# Minibinder edits against an Imperialibacter SH3b domain-containing protein

The target was an SH3b domain-containing protein from Imperialibacter, or possibly one domain of it.

Target sequence: MKKIAFFFLSTFLLTACSQTEKTSATGDKAMEGEASTDQSEAGAQPLAAVCVWDNLSVRAEPNAKSKYITSISIGETLTLLGESAVDSSDNNRAYARVSLADGKEGWAQSLLVIEGGMAAVFTDDVSIYKRPDLLTKSDKSFSQMDIVAIKSLQDDWAEVVGKRNEGTWIETGWVKKENLSPKPVDIAAAKFGRIALNEKDMEKRKQAISDIVNNPDFSGSTFIPRLEGELEGMSIDPMAEPADSVAAQQ

Starting binder sequence: NEILLQMLVAVESAERNGNSSIDSEEFREAFTKHGYSPDFIRKFVSSSLAEKKRMLRELLASQ

Backbone model:
């Protein structure tokens, strides 16, 4: 309960102090008085955030037992309303008050929501680094279609938070940024594409992939060619015919 | 303790999805990194999802 207020208070104070000391060089200049955008509605912390867990519950109270309101998709952008709470009866699990694009409000576990993050998706497999330095390469990778929040950018590097395809929980790390797409169409195609690719029943998998490939809402995604290739691969049935090489006669 | 909460969220999610087990290698690596004994780690990774959840809640409560 009280411990969450301690964290947010520290963050607010640090941010305010830093901003006050350093404002003379940057944002003020871009705004010049005549644009008249000096109203300090942006003086508070940025409240945009990204969900990095699929199907994250939003509830009426900051606890797991209260009325379910809705769920947040992985990669979905939402608004932090500035309130936080801890459920001391449930291992001090922390919650943040959130608002979604349709205006629904409630409480979601703050561990799974990344303040200030930008939603993105990997278009290829990338190695994870401990720091933005080639010497810190780990043995772990994000996979194509993994959805993450970008927390910061530094030169050719992005600091990201998200769950690896092979991973069990969310992780923070650094990646080279050339294989990240922030496009909503790519994020959506990756979410549904991975669900479709993970369908164990071949007939259902074919149908799910076909539904994505043939849906015009996804036609702009860089994932469509991969999904078409998967669908083509499933049309070739190496077990149904003796390897008569009708397909393999190449 | 953020790692224990992340583990608990993962176990809860696996249960909600109807899974009977969860991949043990990441738990082994994480517990090793945080100084847990090999005996504890063996007990944890071999336990059911329900037991994993209970053990994680006990660890969090002792924090």
């Amino acid at each position: 309960m009280k411990k969450i207020a301690f964290f947010f208070l520290s963050t607010f104070l640090l941010t305010a102090c830093s901003q006050t000391e350093k404002t003379s060089a940057t944002g003020d200049k871009a705004m010049e008085g005549e644009a008249s955008t000096d109203q300090s509605e942006a003086g508070a912390q940025p409240l945009a955030a990204v969900c990095v867990w699929d199907n994250l519950s939003v509830r009426a109270e900051p606890n797991a037992k209260s009325k379910y309101i809705t769920s947040i998709s992985i990669g979905e952008t939402l608004t932090l309303l500035g309130e936080s709470a801890v459920d001391s009866s449930d291992n001090n699990r922390a919650y943040a008050r959130v608002s979604l694009a349709d205006g629904k409000e409630g409480w979601a576990q703050s561990l799974l929501v990344i303040e200030g993050g930008m939603a993105a998706v990997f278009t290829d497999d990338v190695s994870i680094y401990k720091r933005p330095d080639l010497l810190t390469k780990s043995d772990k990778s994000f996979s194509q279609m993994d959805i993450v929040a970008i927390k910061s950018l530094q030169d050719d590097w992005a600091e990201v938070v998200g769950k690896r395809n092979e991973g069990t929980w969310i992780e923070t790390g650094w990646v080279k940024k050339e294989n990240l797409s922030p496009k909503p169409v790519d994020i959506a195609a990756a979410k549904f594409g991975r669900i479709a690719l993970n369908e164990k029943d071949m007939e259902k998998r074919k149908q799910a992939i076909s539904d994505i490939v043939n849906n015009p809402d996804f036609s702009g995604s860089t994932f469509i060619p991969r999904l078409e290739g998967e669908l083509e691969g499933m049309s070739i049935d190496p077990m149904a015919e003796p390897a008569d090489s009708v397909a393999a006669q190449q | 303790n953020e790692i224990l909460l992340q583990m608990l969220v993962a176990v809860e999610s696996a249960e909600r999805n109807g899974n009977s087990s969860i991949d043990s290698e990441e738990f082994r690596e994480a517990f090793t990194k945080h100084g847990y004994s090999p005996d504890f780690i063996r007990k944890f990774v071999s336990s059911s999802l329900a037991e994993k959840k209970r053990m994680l809640r006990e660890l969090l409560a002792s924090q």

Nothing was measured in a laboratory, so every structure and effect described here is a computational prediction.

## Binder contacts with the target's tryptophans

The first mutant, L8F/E12D/S13V, altered helix 1 of the starting binder, which served as the parent. Binder L8 had grazed target N91 and R93, E12 had formed a salt bridge with target R93, and S13 had rested against target W53. The mutant was predicted to diminish binding greatly and was discarded. It docked differently: D12 still paired with R93, F8 made no lasting contact, and V13 met target W53, L112 and W169 while its backbone hydrogen-bonded to target Q109. The larger side chains at 8 and 13 may have displaced the helix, although no single edit could be blamed.

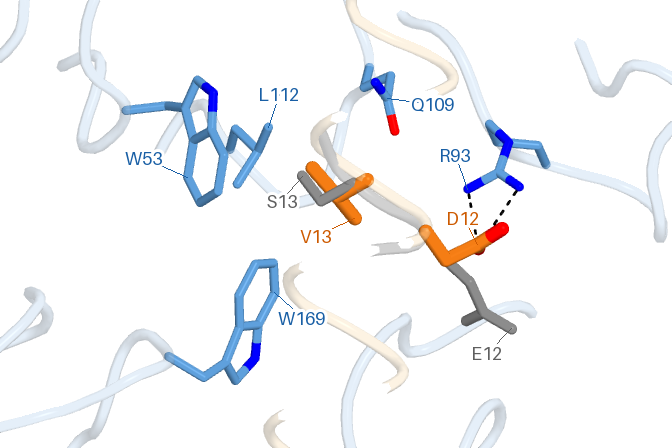
S13V and E12D near target W53, R93, Q109, L112 and W169, with the old binder laid onto the new pose, old side chains in gray, new ones in orange and target residues in blue. These views use one predicted model apiece and draw its polar contacts as dashes; a bond that most other predictions lack is treated as absent in the text.

F27R replaced a helix 2 phenylalanine that had lain against target T168 and W169. It scored far below the parent, and no reliable binding arrangement emerged. Arginine probably put a charge that needs water or polar partners where a nonpolar ring had covered the tryptophan.

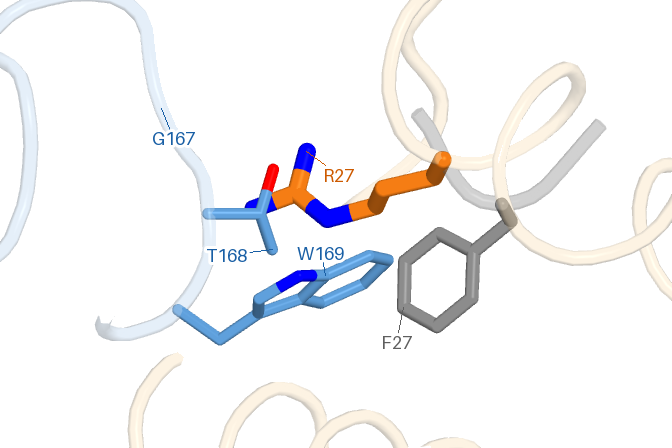
F27R, laid onto the parent's pose, beside target G167, T168 and W169.

M7F/V9W/L60Y introduced three aromatic rings. In helix 1, binder M7 had touched target W169 and V9 had touched target W53 and L112, while L60 in helix 4 had leaned on target N91. The combination was predicted to be strongly deleterious, and its position on the target was uncertain. Crowding was a plausible cause, particularly with tryptophan in place of a small valine, but the edits were not separated.

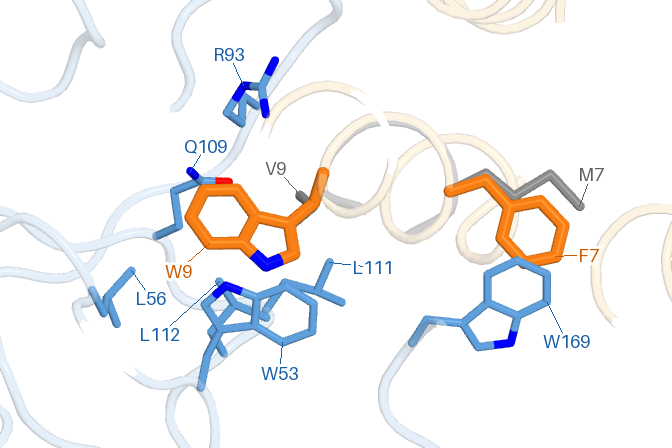
V9W and M7F, laid onto the parent's pose, near target W53, R93, L111, L112 and W169.

## Binder position 26 and the target's loops

E26K reversed a charge in helix 2. Binder E26 had formed salt bridges with target K140 and R164, hydrogen-bonded to the backbone and side chain of target T168, and lain along target G167, T168 and W169, close to the similarly charged target E171. The mutant ranked much lower than the parent and could not be placed with confidence. Lysine cannot accept hydrogen bonds as a carboxylate does, and it was probably repelled by K140 and R164.

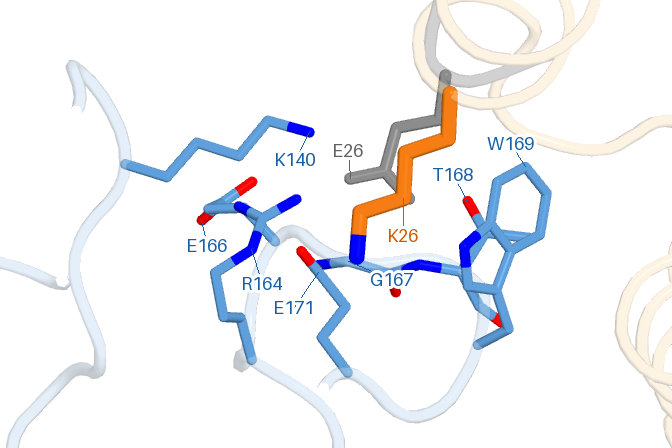
E26K, laid onto the parent's pose, among target K140, R164, T168, W169 and E171.

M7L/E26H/L60R changed the same glutamate together with binder M7, which had contacted target W169, and binder L60, which had contacted target N91. Predicted binding fell sharply, and the modelled complex was too uncertain to yield contacts. Histidine, usually neutral, would be a poor partner for the target's basic residues. That reading agreed with E26K, though the other two edits may also have contributed.

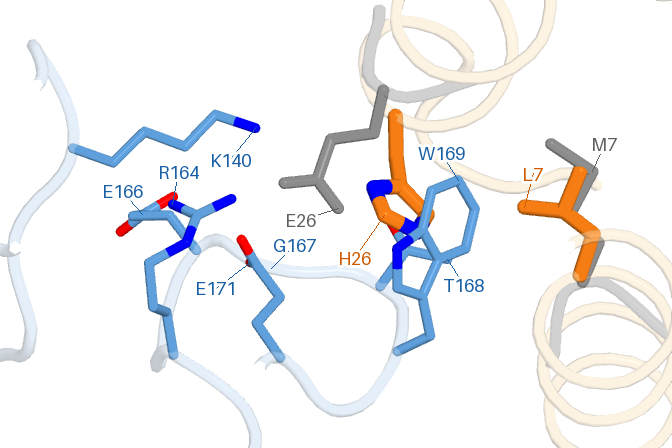
E26H and M7L, laid onto the parent's pose, near target K140, R164, T168 and W169.

## Along the binder's first helix

In A10Q/E12D/A61L, the replaced binder residues were A10, which had sat against target T168, E12, the partner of target R93, and A61 in helix 4, which had only brushed target N91. The mutant scored well below the parent, without a dependable docking geometry. Glutamine may have been too large for the alanine's place, and the shorter aspartate may have reached R93 less comfortably.

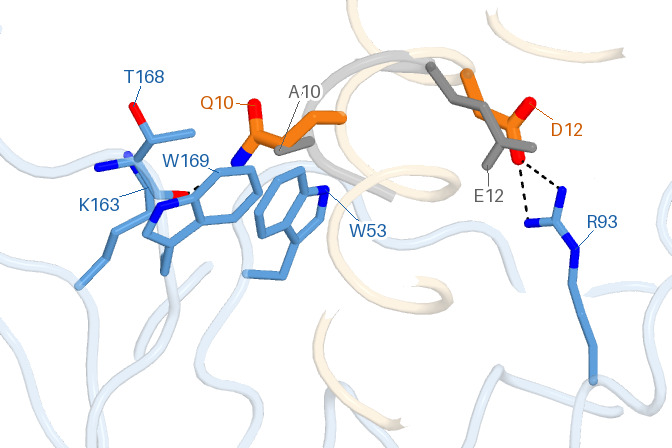
A10Q and E12D with target W53, R93, K163, T168 and W169.

A10L changed only the alanine facing target T168. This edit was predicted to be highly deleterious. L10 reached target W53 and W169 as well as T168, binder Q6 gained contact and a hydrogen bond with the target's I170, and the backbone of binder E26 bonded to W169. However, binder S13 left W53, binder I22 left T168, and E26 lost its salt bridge with target R164. The leucine seemed to act as a wedge, making its own contacts at its neighbours' expense. Together with the glutamine mutant, this suggested that position 10 had little spare room.

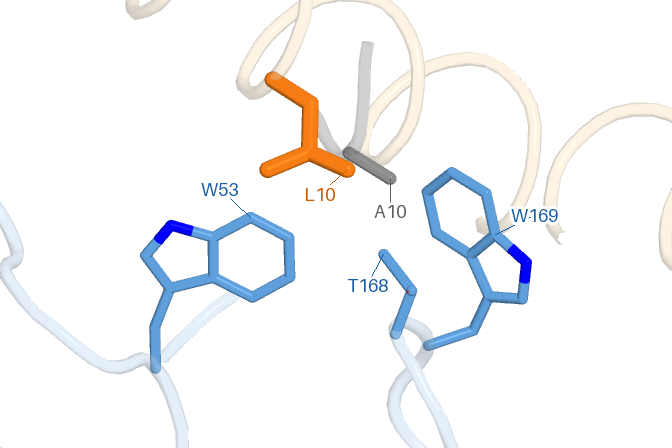
A10L beside target W53, T168 and W169.

S13K put a long, charged side chain in place of the binder serine next to target W53. It was predicted to diminish binding severely, and no credible arrangement of the complex was found. A small residue may be needed this close to the tryptophan, which would also fit the altered docking of the earlier mutant containing S13V.

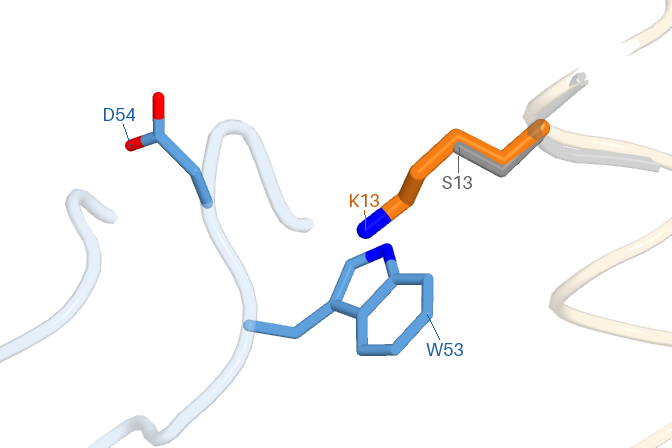
S13K, laid onto the parent's pose, near target W53 and D54.

I3L/L5V/E12Q made three conservative changes in helix 1. Binder I3 had touched target W169, L5 had lain at the margin of target N91 and L111, and E12 had paired with target R93. The mutant ranked far lower, and its placement was unresolved. Glutamine removed the charge needed for the salt bridge, which was one likely cost, and valine's weaker preference for helices could have been another.

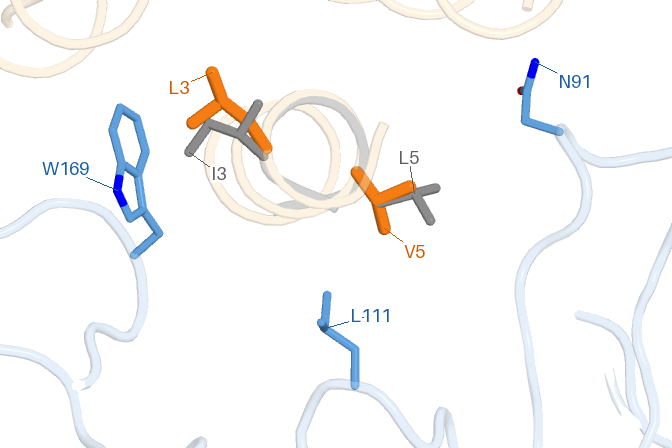
I3L and L5V, laid onto the parent's pose, near target N91, L111 and W169.

Q6R/F27W/R57H spanned three helices. Binder Q6 had contacted target L111 and W169, and F27 had contacted target T168 and W169. Binder R57, in helix 4, had hydrogen-bonded through its backbone to target N91, with its charge near that of target R93. The predicted loss of binding was large. The binder moved to another surface, where R6 formed salt bridges with target E228 and E232, W27 touched and hydrogen-bonded to E232, and H57 had no consistent partner. Arginine and tryptophan may have fitted poorly around W169, and the new ion pairs apparently did not compensate.

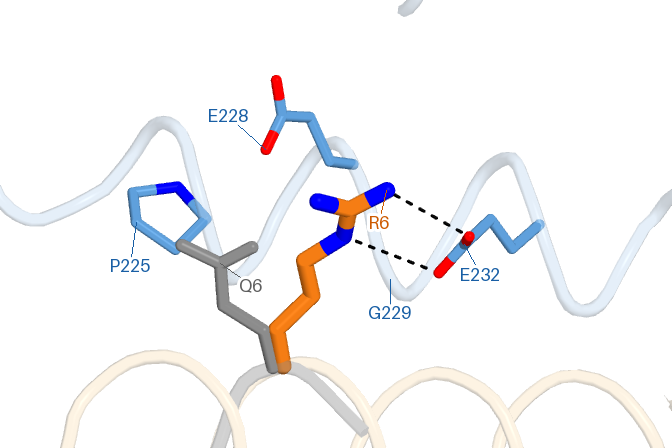
Q6R near target P225, E228, G229 and E232, with the old binder laid onto the new pose.

## Around target N91, T168 and W169

L60I exchanged the helix 4 leucine beside target N91 for its isomer. The edit was predicted to be neutral and was not retained. I60 still touched N91, suggesting that this contact was insensitive to where the side chain branched.

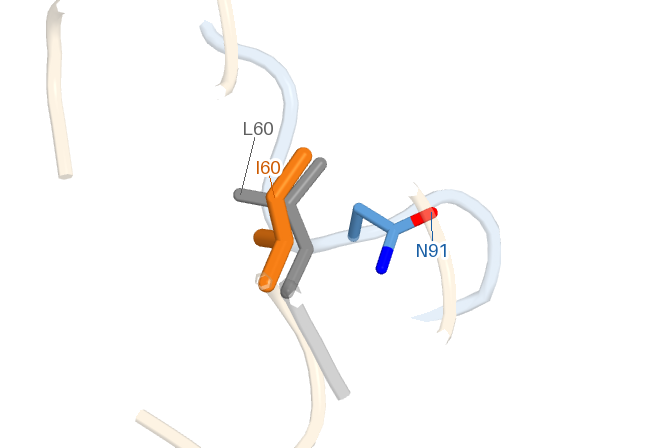
L60I next to target N91.

E26D shortened the binder glutamate that had paired with target K140 and R164, hydrogen-bonded to target T168 and lain near target E171. It was predicted to boost binding, and this mutant became the parent. D26 kept the salt bridge with R164, the hydrogen bonds to the backbone and side chain of T168, and contact with T168 and W169. It no longer reached K140 or G167, and it was no longer close to E171. The shorter, less flexible side chain may have held the useful bonds while avoiding repulsion. Set beside the lysine and histidine mutants, it pointed to a preference for a compact acid.

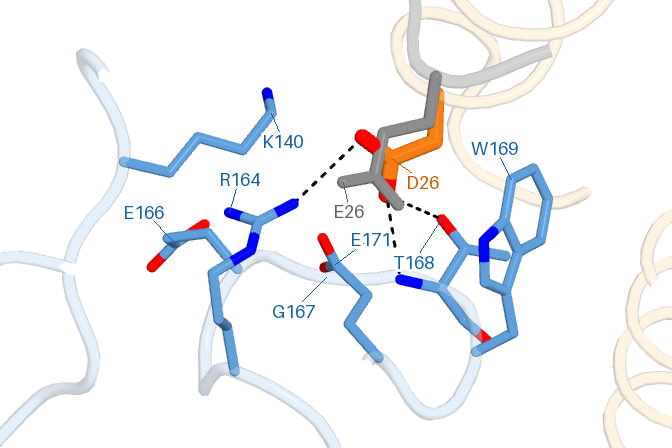
E26D among target K140, R164, G167, T168, W169 and E171.

I3L alone altered the helix 1 isoleucine that had rested on target W169. It scored about level with the parent, which remained the E26D design. L3 preserved the contact, so either aliphatic shape appeared adequate. The earlier decline of I3L/L5V/E12Q therefore probably came from its other edits, although the parent had since changed.

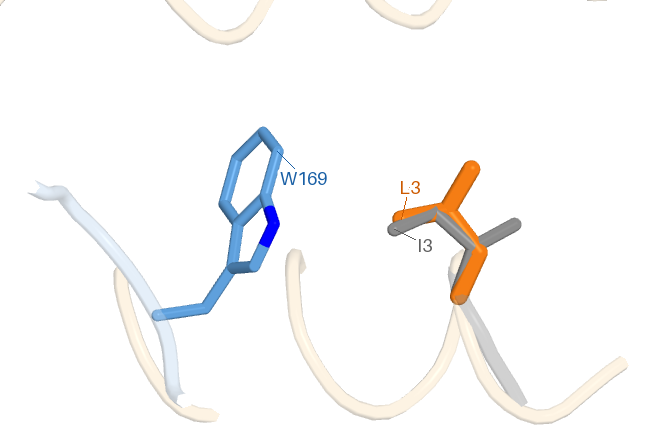
I3L against target W169.

## The binder's helix 1 face and adjoining loop

Q6M/M7L/E12L affected binder Q6, which had touched target L111 and W169, M7, which had also touched W169, and E12, the partner of target R93. The mutant ranked much lower and had no trustworthy docked structure. Leucine at position 12 could not pair with R93, and leucine at position 7 may have followed the tryptophan surface less well than flexible methionine. Neither explanation was tested separately.

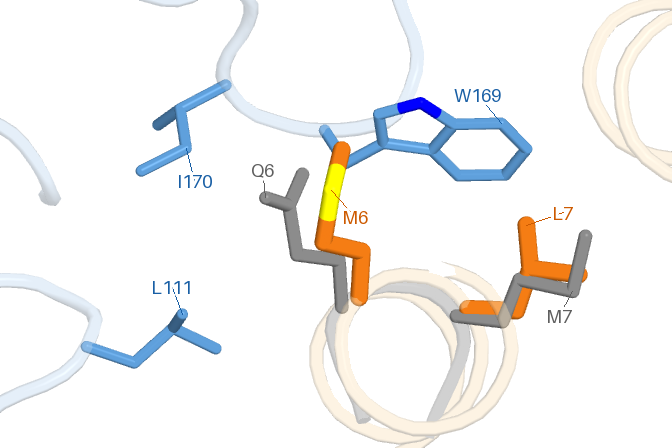
Q6M and M7L, laid onto the parent's pose, near target L111, W169 and I170.

E12K/R16N/E29G changed three charged binder residues. E12 and helix 2 residue E29 had formed salt bridges with target R93 and K140, respectively, while R16 in helix 1 had skimmed target W53. The edits were predicted to be strongly deleterious. The binder shifted, and K12 paired with target D90 but lay near the positive R93. Binder L8 came against R93 and binder R57 moved away from it, while N16 and G29 made no persistent contacts. The new salt bridge apparently failed to replace the original ones, and glycine may also have loosened helix 2.

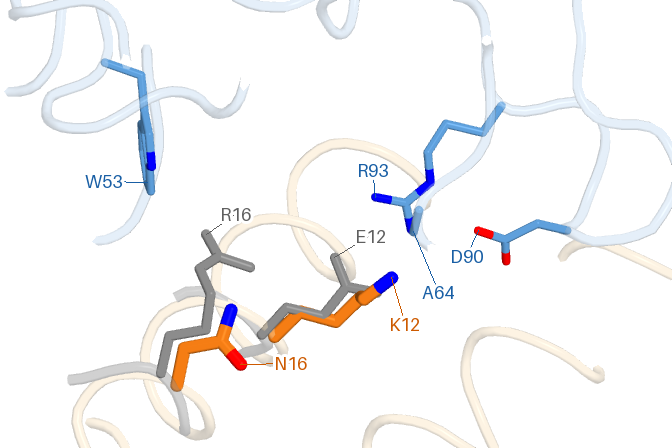
E12K and R16N near target W53, A64, D90 and R93.

Q6L/V9I/R16E lay wholly in helix 1. Binder Q6 had contacted target L111 and W169, V9 had contacted target W53 and L112, and R16 had made only glancing contact with W53. The combination was predicted to be beneficial and was carried forward as the parent. L6 lay against target W169 and I170, while binder L5 took up contact with L111. I9 kept W53 and L112 and also reached target Q109, and E16 had no regular partner. A closer nonpolar fit was a likely explanation, with isoleucine adding far less bulk than the earlier tryptophan. No edit was isolated, however, and the charge reversal at position 16 may have contributed.

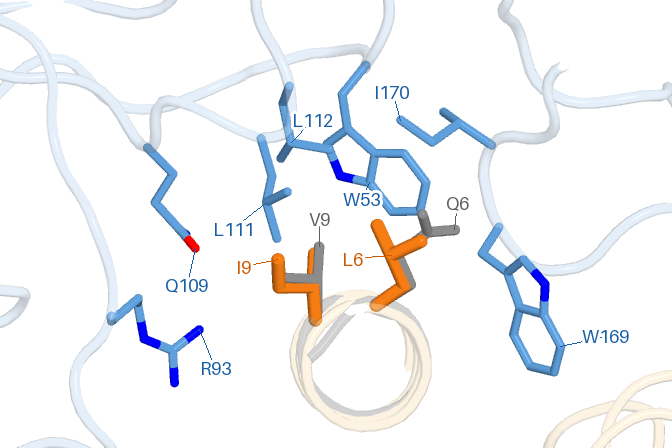
V9I and Q6L near target W53, Q109, L111, L112, W169 and I170.

I22L/R42E/S62A changed binder I22, a loop residue that had touched target T168, along with R42 in helix 3 and S62 in helix 4, neither of which had engaged the target consistently. The mutant was predicted to be neutral, and the parent was kept. L22 maintained the T168 contact while E42 and A62 still lacked partners, consistent with a largely unchanged interface.

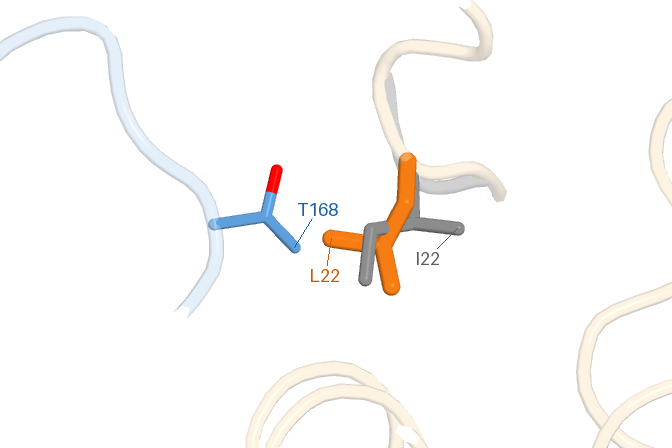
I22L beside target T168.

## The final design and the target's preferences

The best design carried Q6L/V9I/R16E/E26D. It ranked far higher than the starting binder, and its interface was predicted with confidence.

Final binder sequence: NEILLLMLIAVESAEENGNSSIDSEDFREAFTKHGYSPDFIRKFVSSSLAEKKRMLRELLASQ

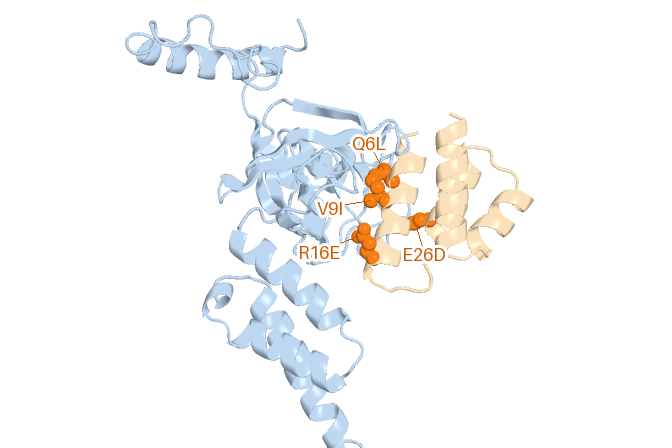
The final complex, with the target in pale blue, the binder in pale orange and side chains that differ from the start as orange spheres.

The predictions favored a nonpolar cover for target W169, supplied by binder I3, L6, M7, F27 and A30, with binder L5 against target L111 and I9 against target W53, Q109 and L112. They also favored an acid at binder position 26, aspartate over glutamate, to engage target R164 and T168. Binder E12 and E29 supplied salt bridges to target R93 and K140. Every mutant that altered either ranked much lower, although always with other edits present.

Small residues were preferred at binder positions 10 and 13, next to target T168 and W53, while leucine and isoleucine appeared interchangeable at positions 3, 22 and 60. The predictions argued against a positive charge at binder position 13, 26 or 27, against added bulk at position 10 and, less directly, against several new aromatic rings at once. Extra contacts from an enlarged side chain were not favored when they came at the cost of the surrounding interactions.